# A minibinder at the surface of a Neobacillus drentensis SET domain protein

The starting design was a 65-residue minibinder that laid a strand, a helix and nearby loops against its target, a SET domain-containing protein from Neobacillus drentensis. All structures and binding effects described here were computed, not measured in a laboratory.

Target sequence: MELFEVGECKYGRGIFATRNIYKGELIHEAPVIISPSSEYKKLKKTIFIEYVFWWGEDLEECALALGYGSLFNHSYTPNALYKLNLAQKTIDIYAHTDIKEGEEIMINYNGDPFDQTPVWFDVH

Starting binder sequence: QYLTAAEALARLEAARGKDELVRFRYLDKNGNRFNVIGIWGSDDEDTPDNRRLKKTYEMLKKALQ

Modelled complex:
């Protein structure tokens, strides 16, 4: 049974907690498809670029998250974070703070929950 | 490892339009972290990377005023 469900929000779909989730809990393991960074230039002109993660120890590869990994919305004050699991080839989503049942689960798209680098869209 | 605002701005100015990867770290005077990575292509292109890098560029210009 998943700790989350897909729901509707003002800006489309989002991921919502189905129960209380405590800091440090694993929420989702999203398998990835990995490609060389050379393919990034081809993707940047398509909608798929919005769903690609930088990948690898030196962030010189690209990864497309499968499962629910690309449905988490962005916050500059997120309640979740993601980590690159290079060994398992997954993006692992963990609770960064306690998350109450019904709350939207949000990550920082920059990979660091404290990162303030602007994203490409307006955040409310 | 962290660039100053002036160094970060210069890095972005050099990368604009080059369609090459730009990557650096910047820490502002309030301690906020910025891990910048992307490809700044032609100004004619409307891509997420172009949008992000332009926003970061304008933010840095404002910080140096």

The binder's second strand made backbone hydrogen bonds with the target loop from Asp115 to Thr117, and its second helix lay against target Pro118, Val119 and Trp120. Binder Leu21, Arg23 and Ile37 met a patch around target Trp54 and Leu59, while acidic binder loops faced target Lys41, Lys44 and Lys45.

## The helices and the Trp54 patch

The first candidate swapped binder Thr56 to Phe in the second helix, where the threonine only grazed target Thr117 and Pro118. Relative to the starting design, the swap seemed to leave predicted complex formation about the same, and it was not kept. The ring rested on Pro118, but two binder contacts with target Lys41 and Lys45 disappeared, perhaps offsetting any gain.

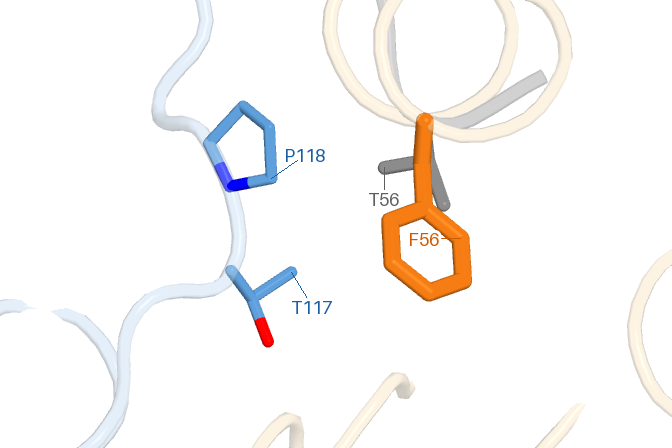
Binder Thr56 to Phe beside target Thr117 and Pro118, with the old side chain gray, the new one orange and target residues blue. These views use one predicted model apiece and draw its polar contacts as dashes; the text goes by what most predictions agree on, which may be fewer bonds.

The next swap took the same loosely engaged Thr56 to Leu. The binder's predicted affinity rose, and this became the parent sequence, the base for further swaps. Leucine packed against target Pro118, binder Arg52 gained a hydrogen bond to that proline's backbone, and binder Thr47 reached target Lys44. Since phenylalanine had also met the proline, leucine's smaller, more flexible shape probably mattered more than hydrophobicity alone.

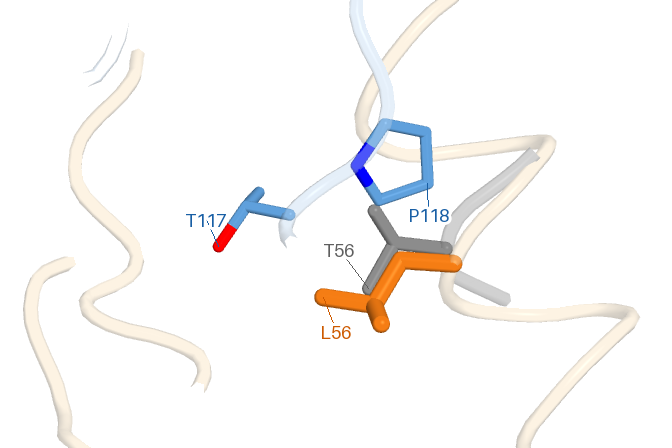
Binder Thr56 to Leu, with target Thr117 and Pro118.

Binder Ala5 to Glu changed a first-helix residue that had no lasting contact with the target. In terms of predicted binding, it was a step backward from the parent sequence. The complex could not be modelled with confidence, so the contacts offered no explanation.

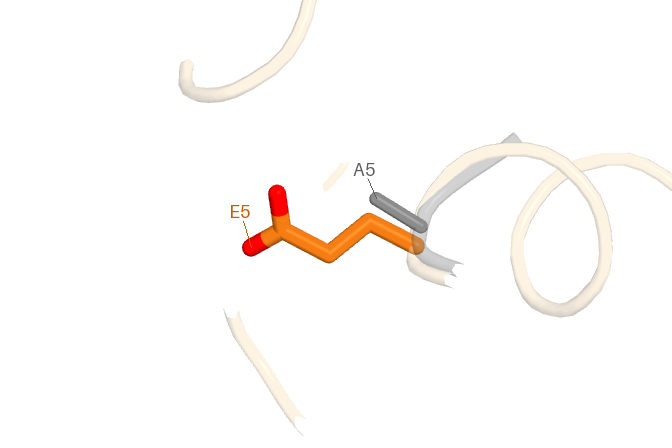
Binder Ala5 to Glu, with no target residue near enough to draw.

Binder Ile37 to Val trimmed a second-strand side chain that lay against target Trp54. Predicted complex formation seemed essentially unaffected, and the parent sequence stayed as it was. Valine still met Trp54 and also touched target Leu59, suggesting that the patch could tolerate one carbon fewer.

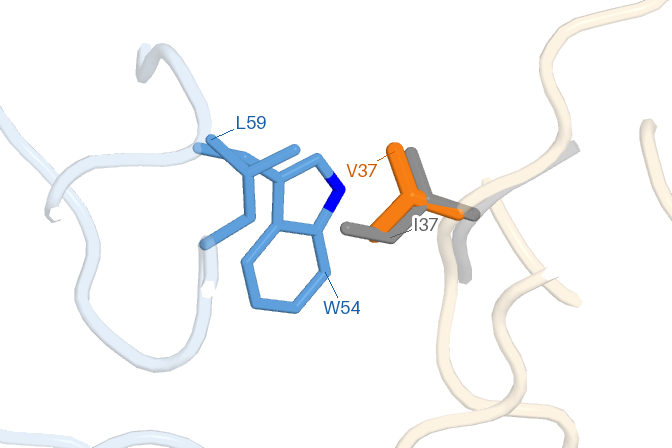
Binder Ile37 to Val, with target Trp54 and Leu59.

One candidate paired binder Asp19 to Trp with Arg52 to Ile. The loop aspartate had formed a salt bridge with target Lys44, and the helical arginine had bonded to the target's Pro118 backbone while lying against Val119 and Trp120. With these swaps, predicted affinity fell sharply. No reliable bound arrangement emerged. Losing two polar anchors was a plausible cause, but the blame could not be divided.

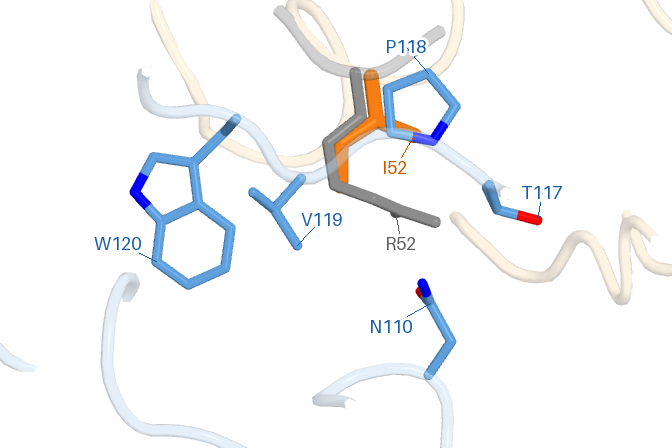
Binder Arg52 to Ile, one of the paired swaps, with target Pro118, Val119 and Trp120.

Binder Leu21 to Arg put a charge on a loop position that rested against target Trp54. For predicted binding, this was an improvement over the parent sequence, and it was carried forward. Arginine kept the Trp54 contact while adding a hydrogen bond to the target's Leu59 backbone and a salt bridge with Glu60. Its long stem and charged tip apparently suited a hydrophobic patch with an acidic rim.

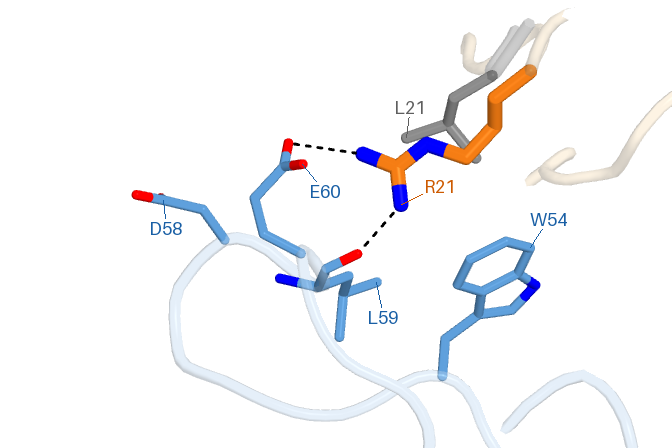
Binder Leu21 to Arg, with target Trp54, Asp58, Leu59 and Glu60.

## The lysine cluster and the Trp120 surface

Binder Glu45 to Asp and Thr47 to Lys came together in one loop. The glutamate had formed salt bridges with target Lys44 and Lys45, and the threonine had leaned on both. Relative to the parent sequence, the pair was predicted to disfavor complex formation. Asp45 held no steady contact and Lys47 only brushed the lysines, although binder Asp43 picked up a bridge to Lys44. Shorter reach and like-charge repulsion may both have contributed.

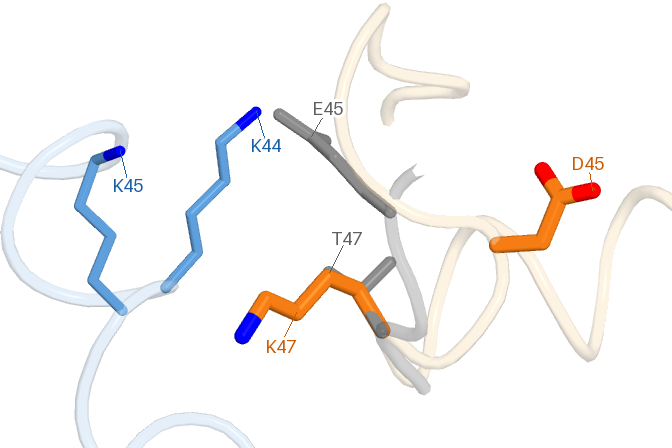
Binder Glu45 to Asp and Thr47 to Lys, with target Lys44 and Lys45.

Binder Arg52 to Ile was then tried alone, replacing the side chain that bonded to target Pro118 and covered Val119 and Trp120. Computed affinity fell. Isoleucine retained only Trp120, and binder Asp19 and Asn35 lost backbone hydrogen bonds to target Lys41 and Thr117, respectively. Such scattered losses suggested that this side chain shifted how the binder sat.

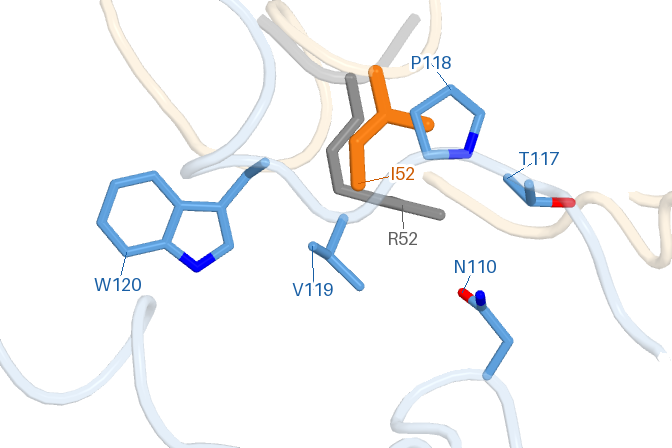
Binder Arg52 to Ile, with the target stretch from Thr117 to Trp120.

Another candidate combined binder Arg52 to Glu with Leu56 to Phe, altering both that arginine and the leucine on target Pro118. In modelled binding, it was a large step backward. Glu52 still lay on target Val119 and Trp120 but bonded to the backbone of Trp120 instead of Pro118, which Phe56 scarcely reached. A looser hold on the proline was a possible cause, though neither swap was isolated in this parent sequence.

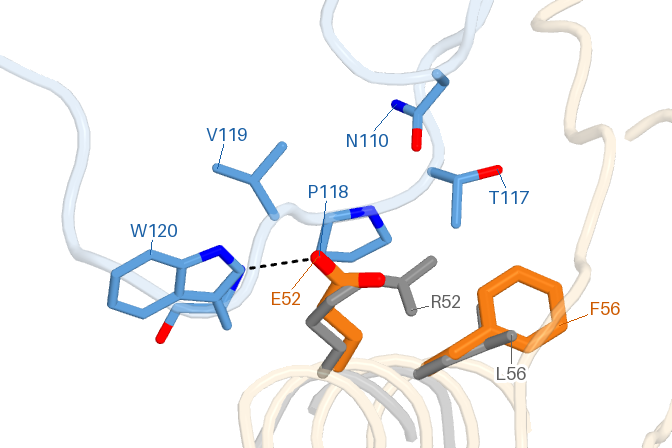
Binder Arg52 to Glu and Leu56 to Phe, with target Pro118, Val119 and Trp120.

## The second strand and its neighbors

Binder Asn35 to Ser was paired with Ile39 to Glu. The strand asparagine had hydrogen-bonded to target Asp115 and Thr117, and the loop isoleucine had rested on target Tyr40 and Lys41. Relative to the parent sequence, the pair seemed to favor complex formation in the prediction, and both were kept.

Serine preserved the hydrogen bonds, while glutamate kept Tyr40 and formed salt bridges with target Lys41 and Lys44. Binder Asp19 also bridged to Lys41, binder Glu45 let go of Lys44, and binder Arg21 traded target Trp54 and its Glu60 salt bridge for a bond to the Asp58 backbone. Better charge matching was an appealing explanation, but neither swap was tested alone.

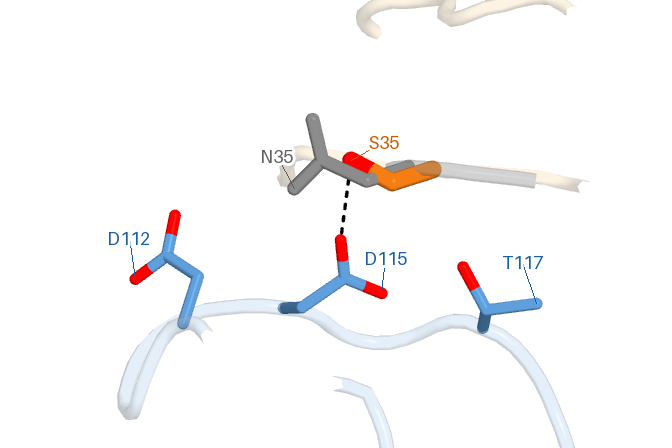
Binder Asn35 to Ser, one of the paired swaps, with target Asp112, Asp115 and Thr117.

Next came binder Ile37 to Leu with Asp49 to Ile. The isoleucine now touched target Trp54 and Leu59, and the second-helix aspartate hydrogen-bonded to target Tyr40. With both swaps, expected affinity dropped steeply. Leu37 kept both partners, whereas the binder's new Ile49 gave up the tyrosine bond and packed against the target's own Ile49. Binder Arg51, Arg52 and Lys55 also lost contacts. That hinted at a displaced helix, without clearing the leucine.

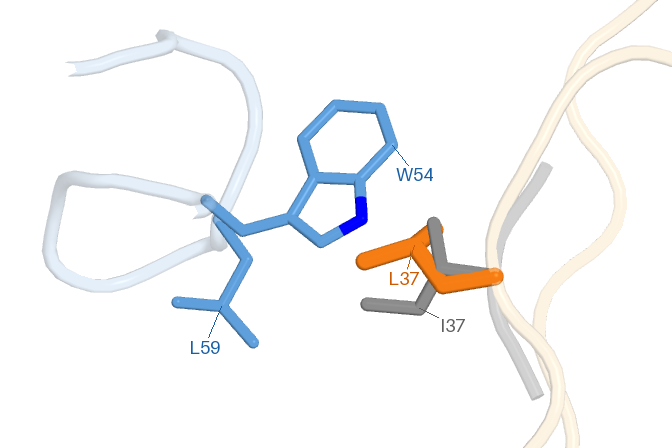
Binder Ile37 to Leu, one of the paired swaps, with target Trp54 and Leu59.

## The rim from Asp58 to Glu60

Binder Arg21 to Leu restored the starting residue where arginine now bonded to the backbones of target Asp58 and Leu59 and lay against Glu60. In terms of predicted binding, this was a major step back from the parent sequence. Leucine only skimmed target Trp54, and binder Arg23 and Ile37 both lost target Leu59. Arg21 therefore appeared to help seat its neighbors as well.

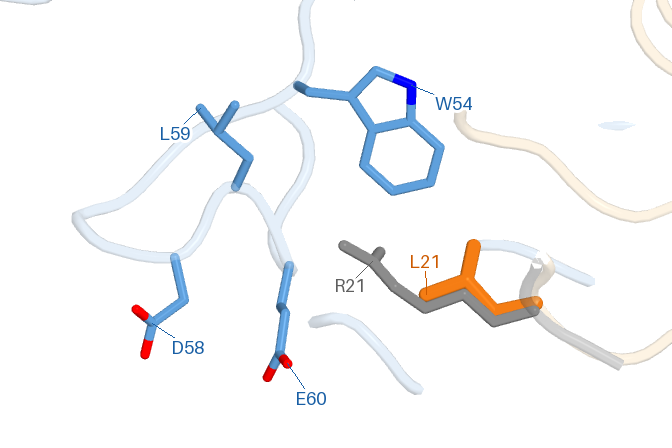
Binder Arg21 to Leu, with target Trp54, Asp58, Leu59 and Glu60.

The same Arg21 to Leu swap was then joined by binder Met59 to Gln, at a second-helix position resting on target Pro118. The pair was predicted to strongly disfavor complex formation. Leucine did settle on target Trp54 this time, but glutamine hardly met Pro118, and binder Lys55 lost its bonds to the target's Val119 and Phe121 backbones. Removing the arginine was probably enough to explain the result, leaving glutamine's effect uncertain.

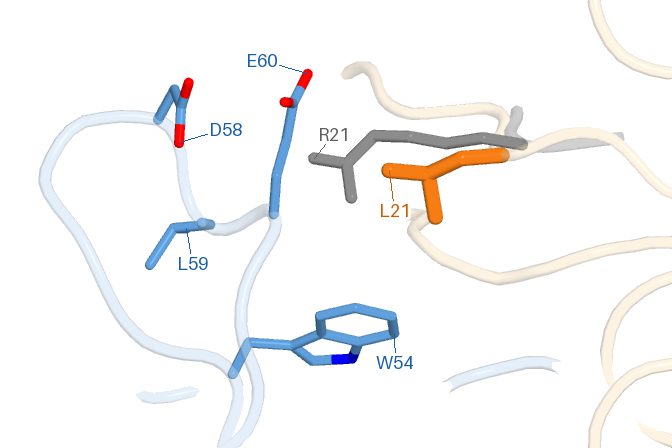
Binder Arg21 to Leu in the paired candidate, with target Trp54 and Asp58 to Glu60.

Binder Arg23 to Ile changed a first-strand residue that bonded to the target's Asp58 backbone and lay along Leu59. With this swap, modelled affinity fell. Isoleucine made only glancing contact with Asp58, and binder Ile37 lost Leu59 too. A short nonpolar side chain cannot donate that hydrogen bond, which likely accounted for part of the loss.

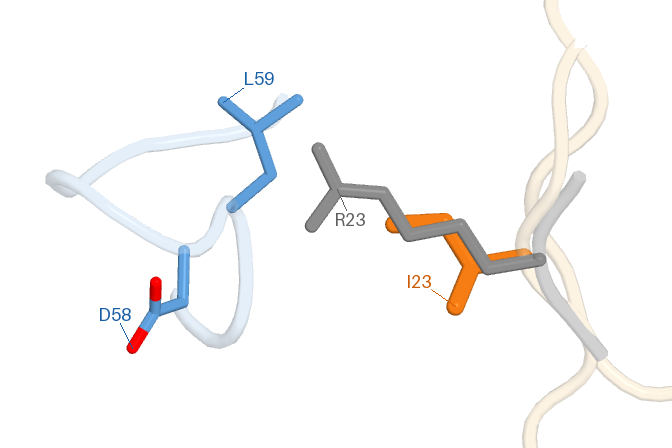
Binder Arg23 to Ile, with target Asp58 and Leu59.

## The second helix and the loop before it

Binder Arg52 to Val replaced an arginine that, in this parent sequence, lay across target Pro118, Val119 and Trp120 without its earlier hydrogen bond. In predicted binding, the swap was an improvement, and it was carried forward. Valine touched only Trp120. Binder Arg51 and Lys55 reached target Val123, the lysine giving up its bonds to the target backbone, and binder Leu56 met target Thr117.

A compact side chain may have let the helix settle differently. Isoleucine had been tried when the arginine still made its hydrogen bond, so either size or background could explain the contrast.

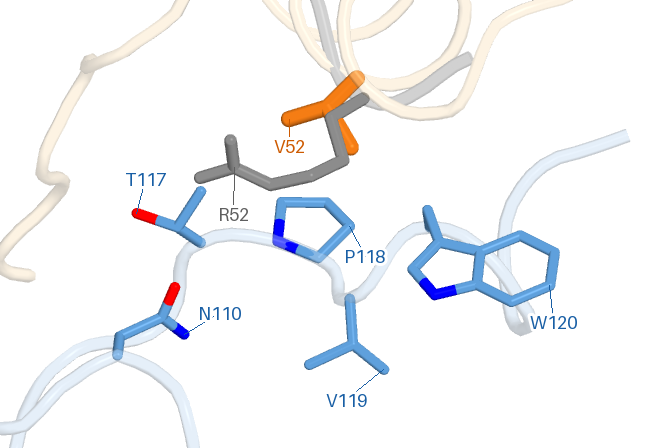
Binder Arg52 to Val, with target Thr117, Pro118, Val119 and Trp120.

Binder Glu45 to Tyr replaced the loop acid that formed a salt bridge with target Lys45. Relative to the parent sequence, it seemed to disfavor the modelled complex. Tyrosine lay against the lysine without pairing its charge, and the second helix lost its new contacts with target Val123 and Thr117. Together with the earlier aspartate candidate, this suggested a need for both charge and reach.

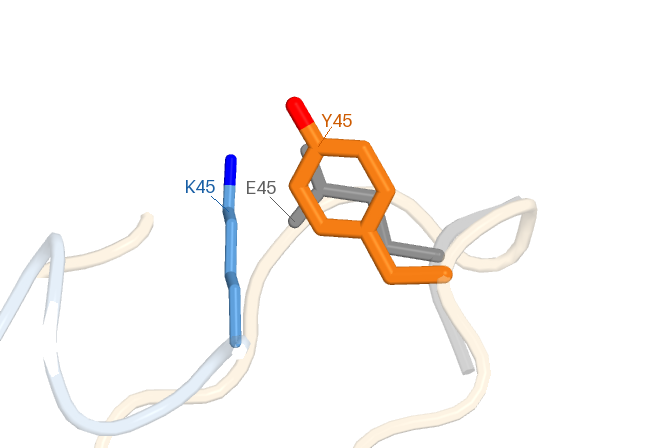
Binder Glu45 to Tyr, with target Lys45.

## The whole interface

The best design carried Leu21 to Arg, Asn35 to Ser, Ile39 to Glu, Arg52 to Val and Thr56 to Leu. It was predicted to bind far better than the start, with a confidently modelled interface.

Final binder sequence: QYLTAAEALARLEAARGKDERVRFRYLDKNGNRFSVIGEWGSDDEDTPDNRVLKKLYEMLKKALQ

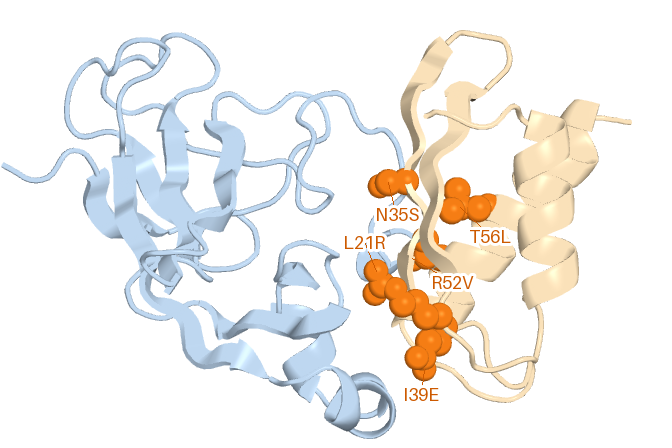
The final complex, with the target pale blue, the binder pale orange and side chains that differ from the start as orange spheres.

The predictions favored arginines at binder positions 21 and 23, long enough to hydrogen-bond to the target backbone around Asp58 and Leu59, beside isoleucine or valine at 37 on target Trp54. Binder residues 32 to 35 held the target loop around Gln116, partly through backbone bonds that serine at 35 preserved. Opposite the target's lysines and Tyr40, the favored face was acidic: binder Asp19, Glu39, Glu45 and Asp49, although only position 45 was tested alone. Along the target stretch from Thr117 to Trp120, the predictions preferred modest aliphatic side chains, leucine at binder position 56 and, in the final background, valine at 52.

They argued against replacing either rim arginine with a hydrophobic residue, against stripping acids from the face opposite the lysines, and against glutamate at binder position 5. Aromatic bulk at 56 brought no predicted gain, and the mixed results at 52 cautioned against assuming that similar swaps behave alike in different parent sequences.